# Mutations in a minibinder against a small CPxCG-related zinc finger protein

A site made largely of loops poses a mixed chemical problem: a binder must cover hydrophobic side chains while accommodating the backbone groups and charges between them. Here the site belonged to the small CPxCG-related zinc finger protein from Acrocarpospora. All structures and binding effects described below were computed, and none was measured.

Target sequence: MAYADWLAIYDRSYEDPPSTNIAECPDCGARELRLAFVQDTWNPERGVPRFWCGSCLTGIFFCGFTMPENATVVSAAEIPNFRIISPDD

Starting binder: SEAERKQRMRNVRAMLKQIAYENPEIDKDVANSFLDKLEDAVDNDTEVDLSDKEIEVFKKLFPIIKQSDYLLDMFFSATPHNKDQLLSYLQ

A model of the two together, with the target as the first chain:
């Protein structure tokens, strides 16, 4: 289990959002992956991606990113406090 | 709750590790020392006492965190009683 597995699935979800629905969580195997962005206040083309499993509440974090055209934009309050996996974990 | 607060600190540690991974000029050992001091200060409700090297790393990390109100909120929500002191290091 590694950050790289999460990153690969994130990359596919970013490029093809419907693929998120059938992907399995690298940690627990559930098909509960979520991708959402919290939009930047002063640069609306960018957002902080949040990518996590709704079942085991594990996921990954990135600094701000250019959002895809069909990004799901949410408020910070809609993002659960999930456990973030580090690159060297 | 306390469990949620500890999760927030763990998430801040993960955030700063990711920033250091993407920014090689940030000394990862010093960044980890900075995070250890932050966590200890939060756990004990004490002031944080940063070394010159840790202040230098914080000054490199903060502009990246500041790019997003969400990242700022994540960082300061994990360090609720240390915000003023941390900001003072940046002046």
């Amino acid at each position: 289990m590694a950050y790289a597995d999460w990153l690969a699935i994130y990359d596919r979800s970013y490029e093809d959002p419907p693929s998120t629905n059938i992907a399995e969580c690298p940690d627990c195997g559930a098909r509960e992956l979520r991708l959402a962005f919290v939009q930047d206040t002063w640069n609306p083309e960018r957002g902080v991606p949040r990518f996590w499993c709704g079942s085991c509440l594990t996921g990954i974090f990135f600094c701000g990113f250019t959002m895809p055209e069909n990004a799901t934009v949410v408020s910070a309050a809609e993002i659960p406090n999930f456990r973030i996996i580090s690159p060297d974990d | 709750s306390e469990a949620e607060r500890k999760q927030r600190m763990r998430n801040v540690r993960a955030m700063l590790k990711q920033i250091a991974y993407e920014n090689p000029e940030i000394d990862k050992d010093v960044a980890n020392s900075f995070l250890d001091k932050l966590e200890d200060a939060v756990d004990n409700d004490t002031e944080v006492d940063l070394s010159d090297k840790e202040i230098e790393v914080f000054k490199k990390l903060f502009p990246i965190i500041k790019q997003s109100d969400y990242l700022l909120d994540m960082f300061f929500s994990a360090t609720p009683h240390n915000k003023d002191q941390l900001l003072s290091y940046l002046q």

Initially, binder helix 1 lay along the target loop from Asn81 to Pro87 and reached target Phe61 and Cys63, while helix 4 met the target strands bearing Val38, Val48 and Arg50. Each design was made from the parent sequence, meaning the best binder up to that point. All mutations were in the binder.

## Design 1

Phenylalanine in place of Asn11 decreased predicted affinity. In helix 1, the asparagine had hydrogen-bonded to target Asn81 and the backbone of target Phe82 and Ile84. A phenyl ring cannot make these bonds, a likely explanation, although the variant could not be placed reliably on the target.

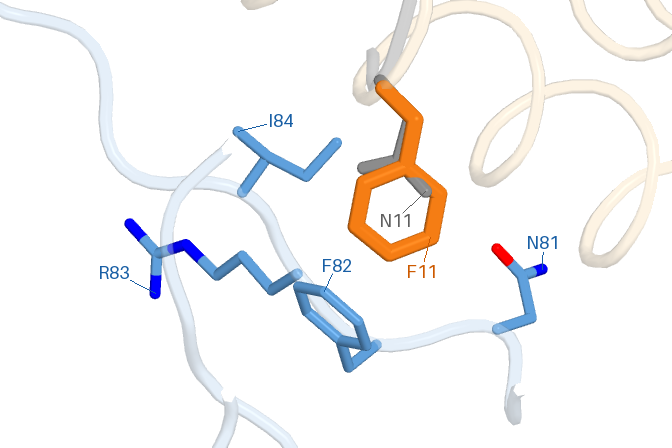
Phenylalanine (orange) in place of Asn11 (gray), overlaid on the parent's pose, with target Asn81 to Ile84 (blue). The close-ups each come from a single predicted structure, whose polar contacts are dashed; the discussion ignores those that don't recur across predictions.

## Design 2

With alanine in place of Leu35, predicted affinity increased greatly, and the mutation was kept. Neither residue made lasting target contact from helix 2. Elsewhere, binder Glu22 gained contact with target Cys63, and binder Leu71 with target Phe65, suggesting that the smaller side chain let the helices settle differently.

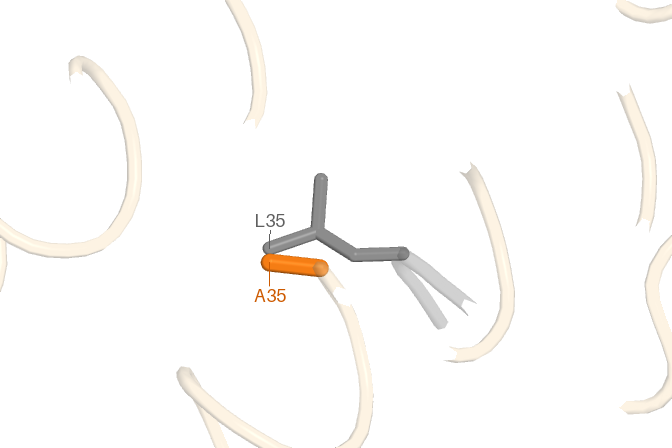
Alanine in place of Leu35, with no target residue close enough to draw.

## Design 3

Aspartate in place of Glu25 increased predicted affinity and joined the parent sequence. This loop position kept its charge and still had no steady target contact. Binder Gln18 gained packing against target Tyr3, but the contacts offered no direct explanation.

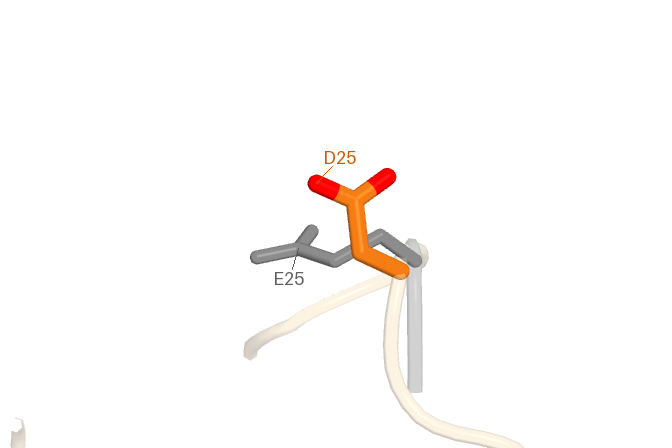
Aspartate in place of Glu25, with no target residue nearby.

## Design 4

Serine in place of Ala14, together with histidine in place of Tyr21, decreased predicted affinity. Both helix 1 positions kept their partners, target Ile84 and Pro87 respectively, and serine added a hydrogen bond to the Ile84 backbone. However, hydrogen bonds to target Cys63 and Arg46 disappeared elsewhere. Neither mutation could be blamed individually.

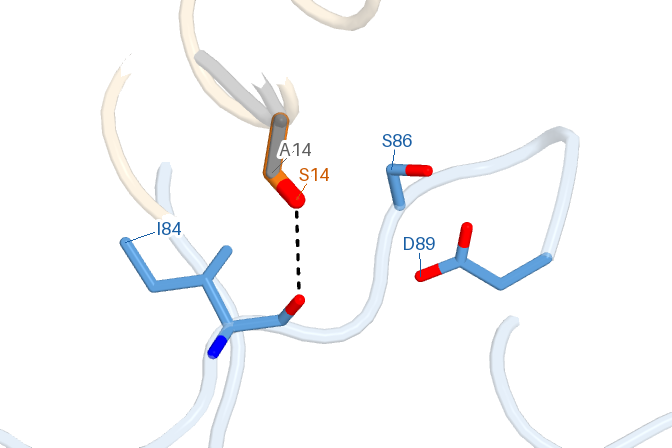
Serine in place of Ala14, with target Ile84, Ser86 and Asp89.

## Design 5

Tyrosine in place of Arg8 caused a large decrease in predicted affinity. The helix 1 arginine had only grazed target Asn81. The ring packed against that residue, but the hydrogen bond from the binder Glu4 backbone to target Asn81 was lost, as was one to target Cys63. The ring may have shifted the helix.

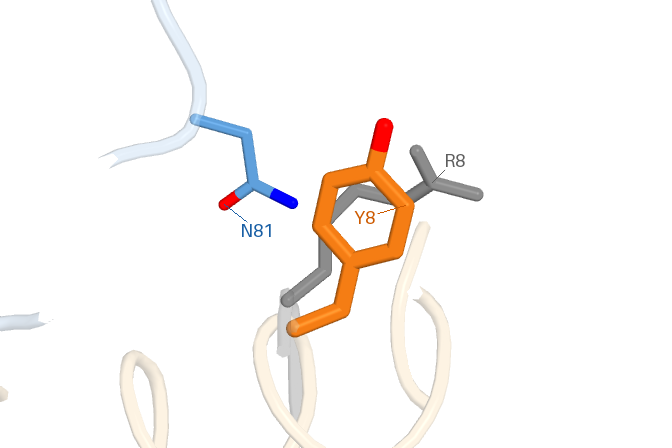
Tyrosine in place of Arg8, beside target Asn81.

## Design 6

Leucine in place of Arg8 also decreased predicted affinity sharply. Leucine made no steady target contact, and binder Glu4 again lost its bond to target Asn81, though binder Lys17 gained a salt bridge to target Asp89. Both replacements suggested an indirect role for arginine, perhaps through its charge.

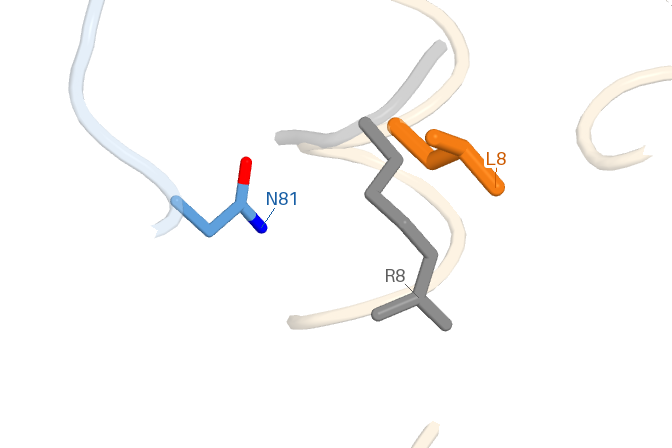
Leucine in place of Arg8, with target Asn81.

## Design 7

With lysine in place of Ser68, predicted affinity decreased greatly. The loop serine had only brushed target Val48, whereas lysine lay against target Asp40, Val48 and Cys63 and formed a salt bridge with Asp40. It also brought positive charge near target Arg46, which lost its hydrogen bond to binder Gln67. Repulsion and crowding plausibly outweighed the new contacts.

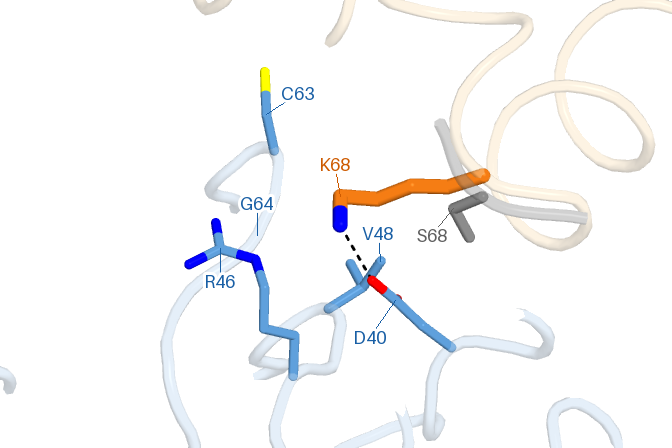
Lysine in place of Ser68, with target Asp40, Arg46, Val48 and Cys63.

## Design 8

Glutamate in place of Tyr70 decreased predicted affinity steeply. From helix 4, tyrosine had covered target Val38, Val48, Arg50 and Ala76 and hydrogen-bonded to Arg50. Glutamate formed a salt bridge with that arginine but packed only against Val38. Charge pairing apparently could not replace a broad ring on this largely hydrophobic patch.

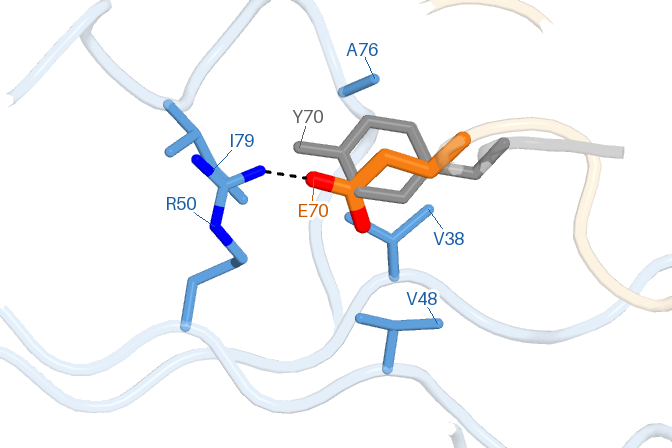
Glutamate in place of Tyr70, with target Val38, Val48, Arg50 and Ala76.

## Design 9

Asparagine in place of Gln67 produced a large decrease in predicted affinity. The helix 3 glutamine had hydrogen-bonded to target Arg46. An amide one methylene shorter might not reach, but the modelled complex was too uncertain to confirm this.

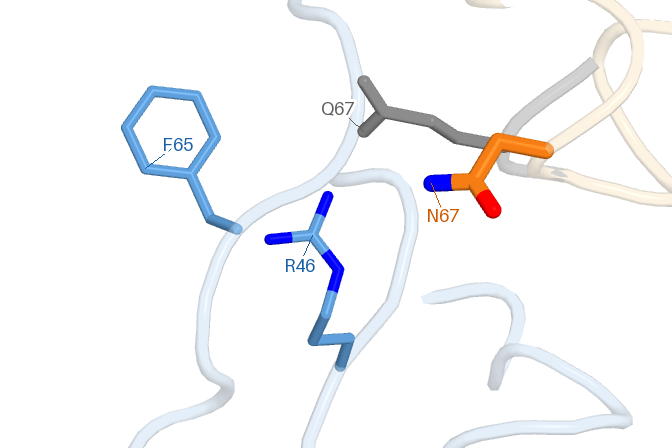
Asparagine in place of Gln67, with target Arg46 and Phe65.

## Design 10

Methionine in place of Glu22 increased predicted affinity and was carried forward. The helix 1 glutamate had touched target Cys63 and bonded to its backbone; methionine instead rested against target Phe62, probably a better neighbour for a nonpolar side chain. Binder Ala14, Lys17 and Gln18 also gained contacts with target Ser86, Asp88 and Phe62, respectively.

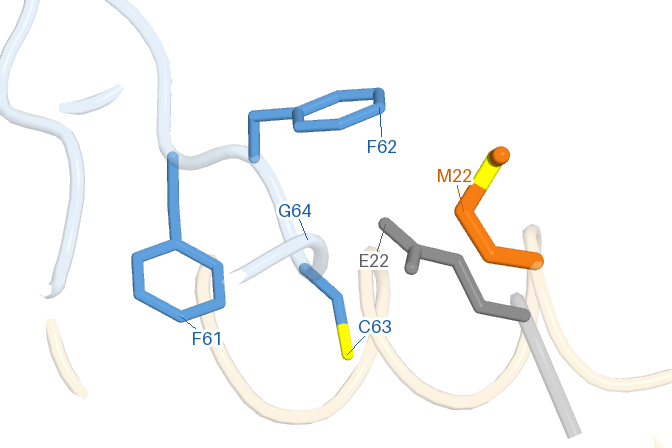
Methionine in place of Glu22, with target Phe61 to Gly64.

## Design 11

With isoleucine in place of Gln18, predicted affinity decreased. Glutamine had nestled among target Tyr3, Phe61, Phe62, Cys63 and Pro87, hydrogen-bonding to Tyr3 and the Cys63 backbone. Isoleucine reached target Ser86 but gave up both bonds and the Phe62 and Cys63 contacts. Binder Met22 also left target Phe62, which may have contributed.

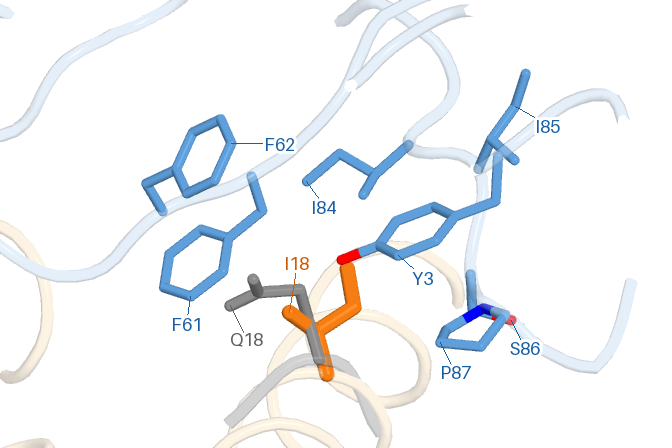
Isoleucine in place of Gln18, with target Tyr3, Phe61, Ser86 and Pro87.

## Design 12

Proline in place of Ala14 greatly decreased predicted affinity. It retained contact with target Ile84 but not Ser86, and binder Glu4 and Asn11 lost their hydrogen bonds to target Asn81. Lacking a backbone amide hydrogen, proline probably distorted helix 1.

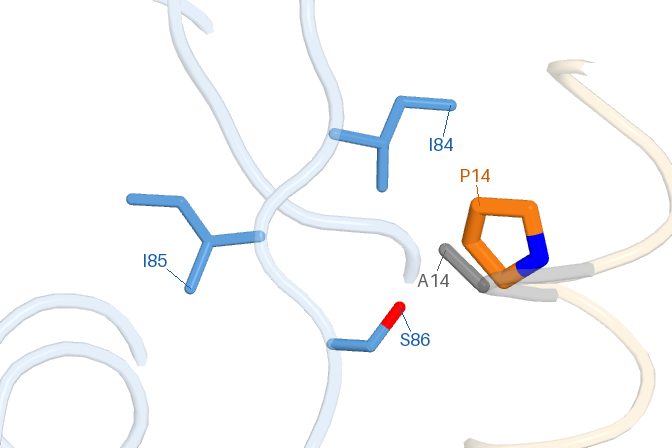
Proline in place of Ala14, with target Ile84, Ile85 and Ser86.

## Design 13

Isoleucine in place of Ala14 likewise brought a large decrease in predicted affinity. Contacts with target Ile84 and Ser86 persisted, but binder Gln18 and Met22 lost packing, and binder Arg10 approached the like-charged target Arg83. The added bulk may have levered helix 1 out of position.

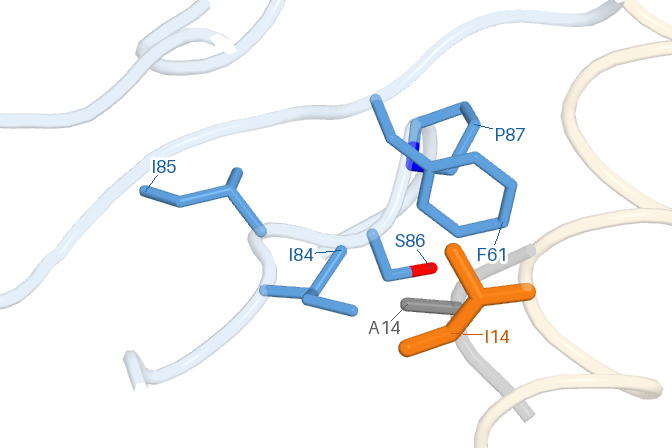
Isoleucine in place of Ala14, with target Phe61 and Ile84 to Pro87.

## Design 14

With glutamate in place of both Gln67 and Tyr70, predicted affinity decreased sharply. Binder position 67 lost its bond to target Arg46 and its packing against target Phe65, while position 70 retained only target Val38 and Val48. The result agreed with design 8, but the effect of glutamate at 67 was not isolated.

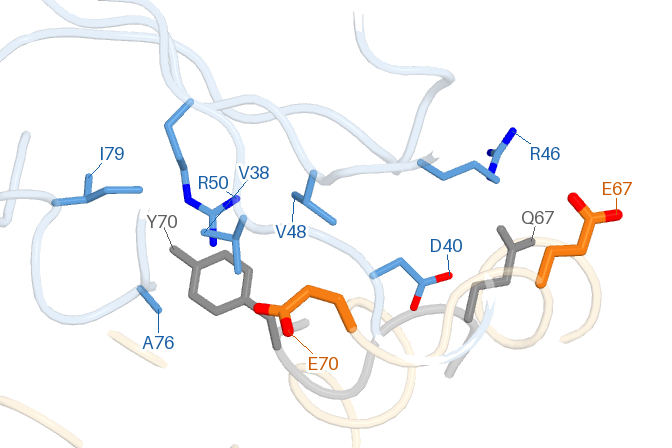
Glutamate in place of Gln67 and Tyr70, with target Val38, Arg46, Val48 and Arg50.

## Design 15

Methionine in place of Gln18 decreased predicted affinity greatly. It still met target Tyr3, Phe61 and Pro87, but lacked glutamine's hydrogen bonds and its contacts with target Phe62 and Cys63. Binder Ala14, Lys17 and Tyr21 also lost contacts, suggesting that the long nonpolar chain unsettled its neighbours.

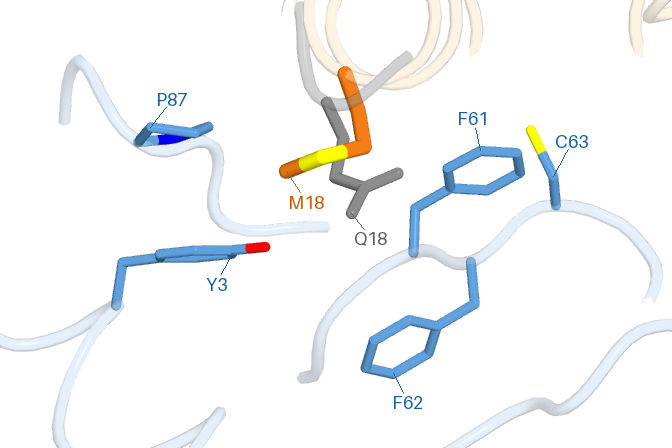
Methionine in place of Gln18, with target Tyr3, Phe61 to Cys63 and Pro87.

## Design 16

Aspartate in place of Glu4, combined with valine in place of Gln18, increased predicted affinity, and both entered the parent sequence. Binder position 4 kept its backbone hydrogen bond to target Asn81. Valine lost glutamine's hydrogen bonds but packed against target Tyr3, Phe61 and Pro87, while binder Met22 held target Phe62 and gained Cys63. Compact valine may have fitted where isoleucine and methionine did not, although neither mutation was tested alone.

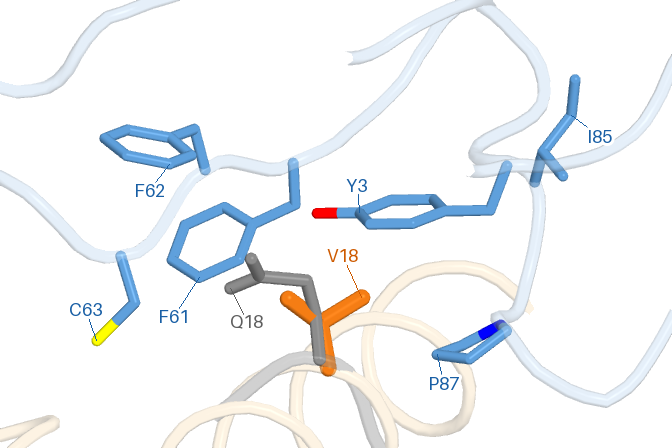
Valine in place of Gln18, with target Tyr3, Phe61 to Cys63 and Pro87.

## Design 17

Tyrosine in place of Asp4 decreased predicted affinity. It preserved the bond to target Asn81 and added packing there, but binder Gln7 lost its hydrogen bond to that residue's backbone. Removing an acid near a helix's amino terminus, where negative charge is generally stabilizing, may also have mattered.

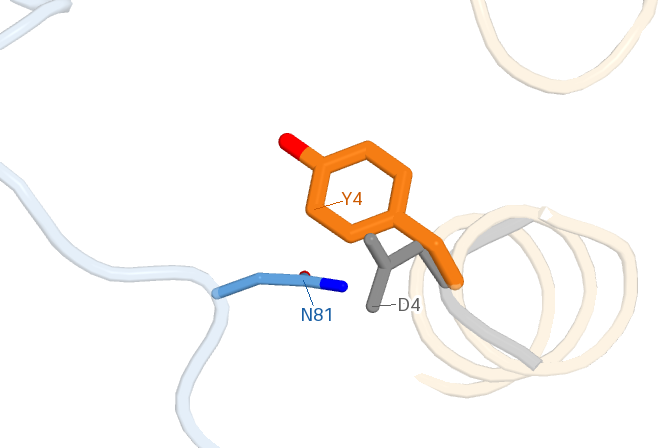
Tyrosine in place of Asp4, beside target Asn81.

## Design 18

Histidine in place of Asn32 left predicted affinity essentially unchanged and was not kept. A glancing contact from helix 2 to target Asp88 became closer packing, apparently with little net benefit.

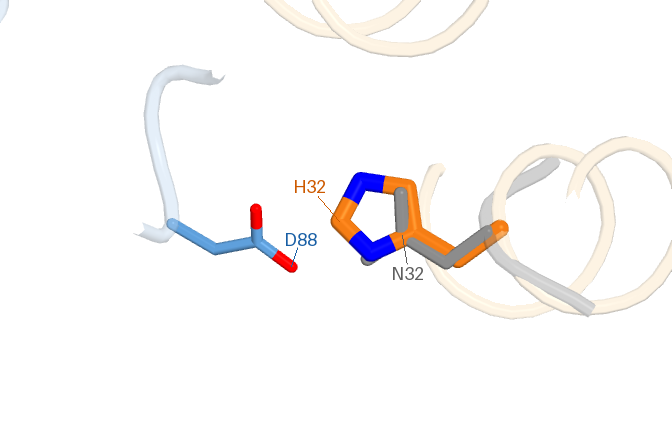
Histidine in place of Asn32, beside target Asp88.

## Design 19

With phenylalanine in place of Leu71, predicted affinity decreased. The helix 4 leucine had fitted against target Val48, Phe61 and Phe65; the ring exchanged Phe65 for Cys63. Binder Met22 lost target Cys63 and binder Gln67 lost its bond to target Arg46, consistent with crowding by the larger side chain.

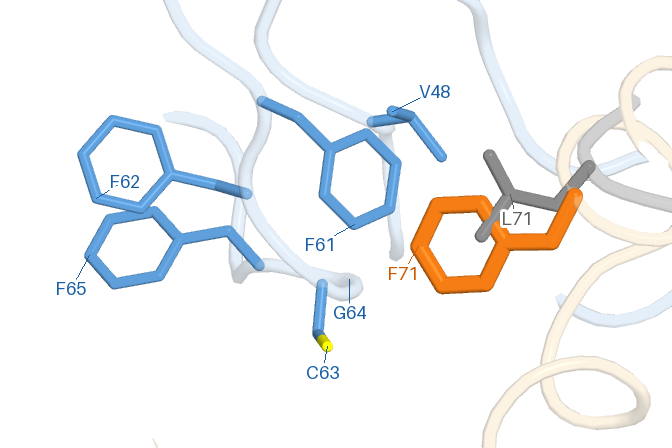
Phenylalanine in place of Leu71, with target Val48 and Phe61 to Phe65.

## The final binder and the target's preferences

Design 16 was the best overall, with a confidently modelled interface and far higher predicted affinity than the starting binder. It carried aspartate in place of both Glu4 and Glu25, valine in place of Gln18, methionine in place of Glu22 and alanine in place of Leu35.

Final sequence: SEADRKQRMRNVRAMLKVIAYMNPDIDKDVANSFADKLEDAVDNDTEVDLSDKEIEVFKKLFPIIKQSDYLLDMFFSATPHNKDQLLSYLQ

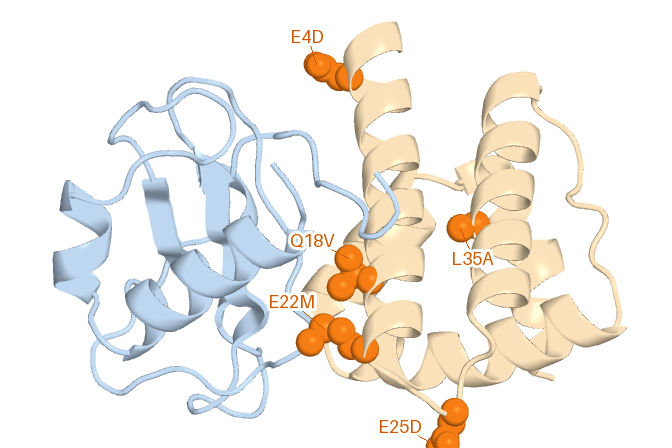
The final complex, with the target pale blue, the binder pale orange and side chains differing from the start as orange spheres.

Along binder helix 1, the predictions favored amides at positions 7 and 11 to hydrogen-bond with the target's Asn81 to Ile84 loop, arginine at 8, and a small alanine at 14. Further along, they favored nonpolar cover for target Tyr3, Phe61, Phe62 and Pro87, including methionine at binder position 22 and compact valine at 18, the latter alongside aspartate at 4. In helices 3 and 4, they favored binder Gln67 for reaching target Arg46, the ring of binder Tyr70 over the target strands, and leucine at 71. Away from the interface, shorter side chains at binder positions 25 and 35 were preferred.

The predictions disfavored aromatic replacements at binder positions 4, 8, 11 and 71, proline or bulk at 14, larger nonpolar chains at 18, lysine at 68 and glutamate at 70. An added contact or salt bridge often failed to raise predicted affinity when established contacts were lost elsewhere.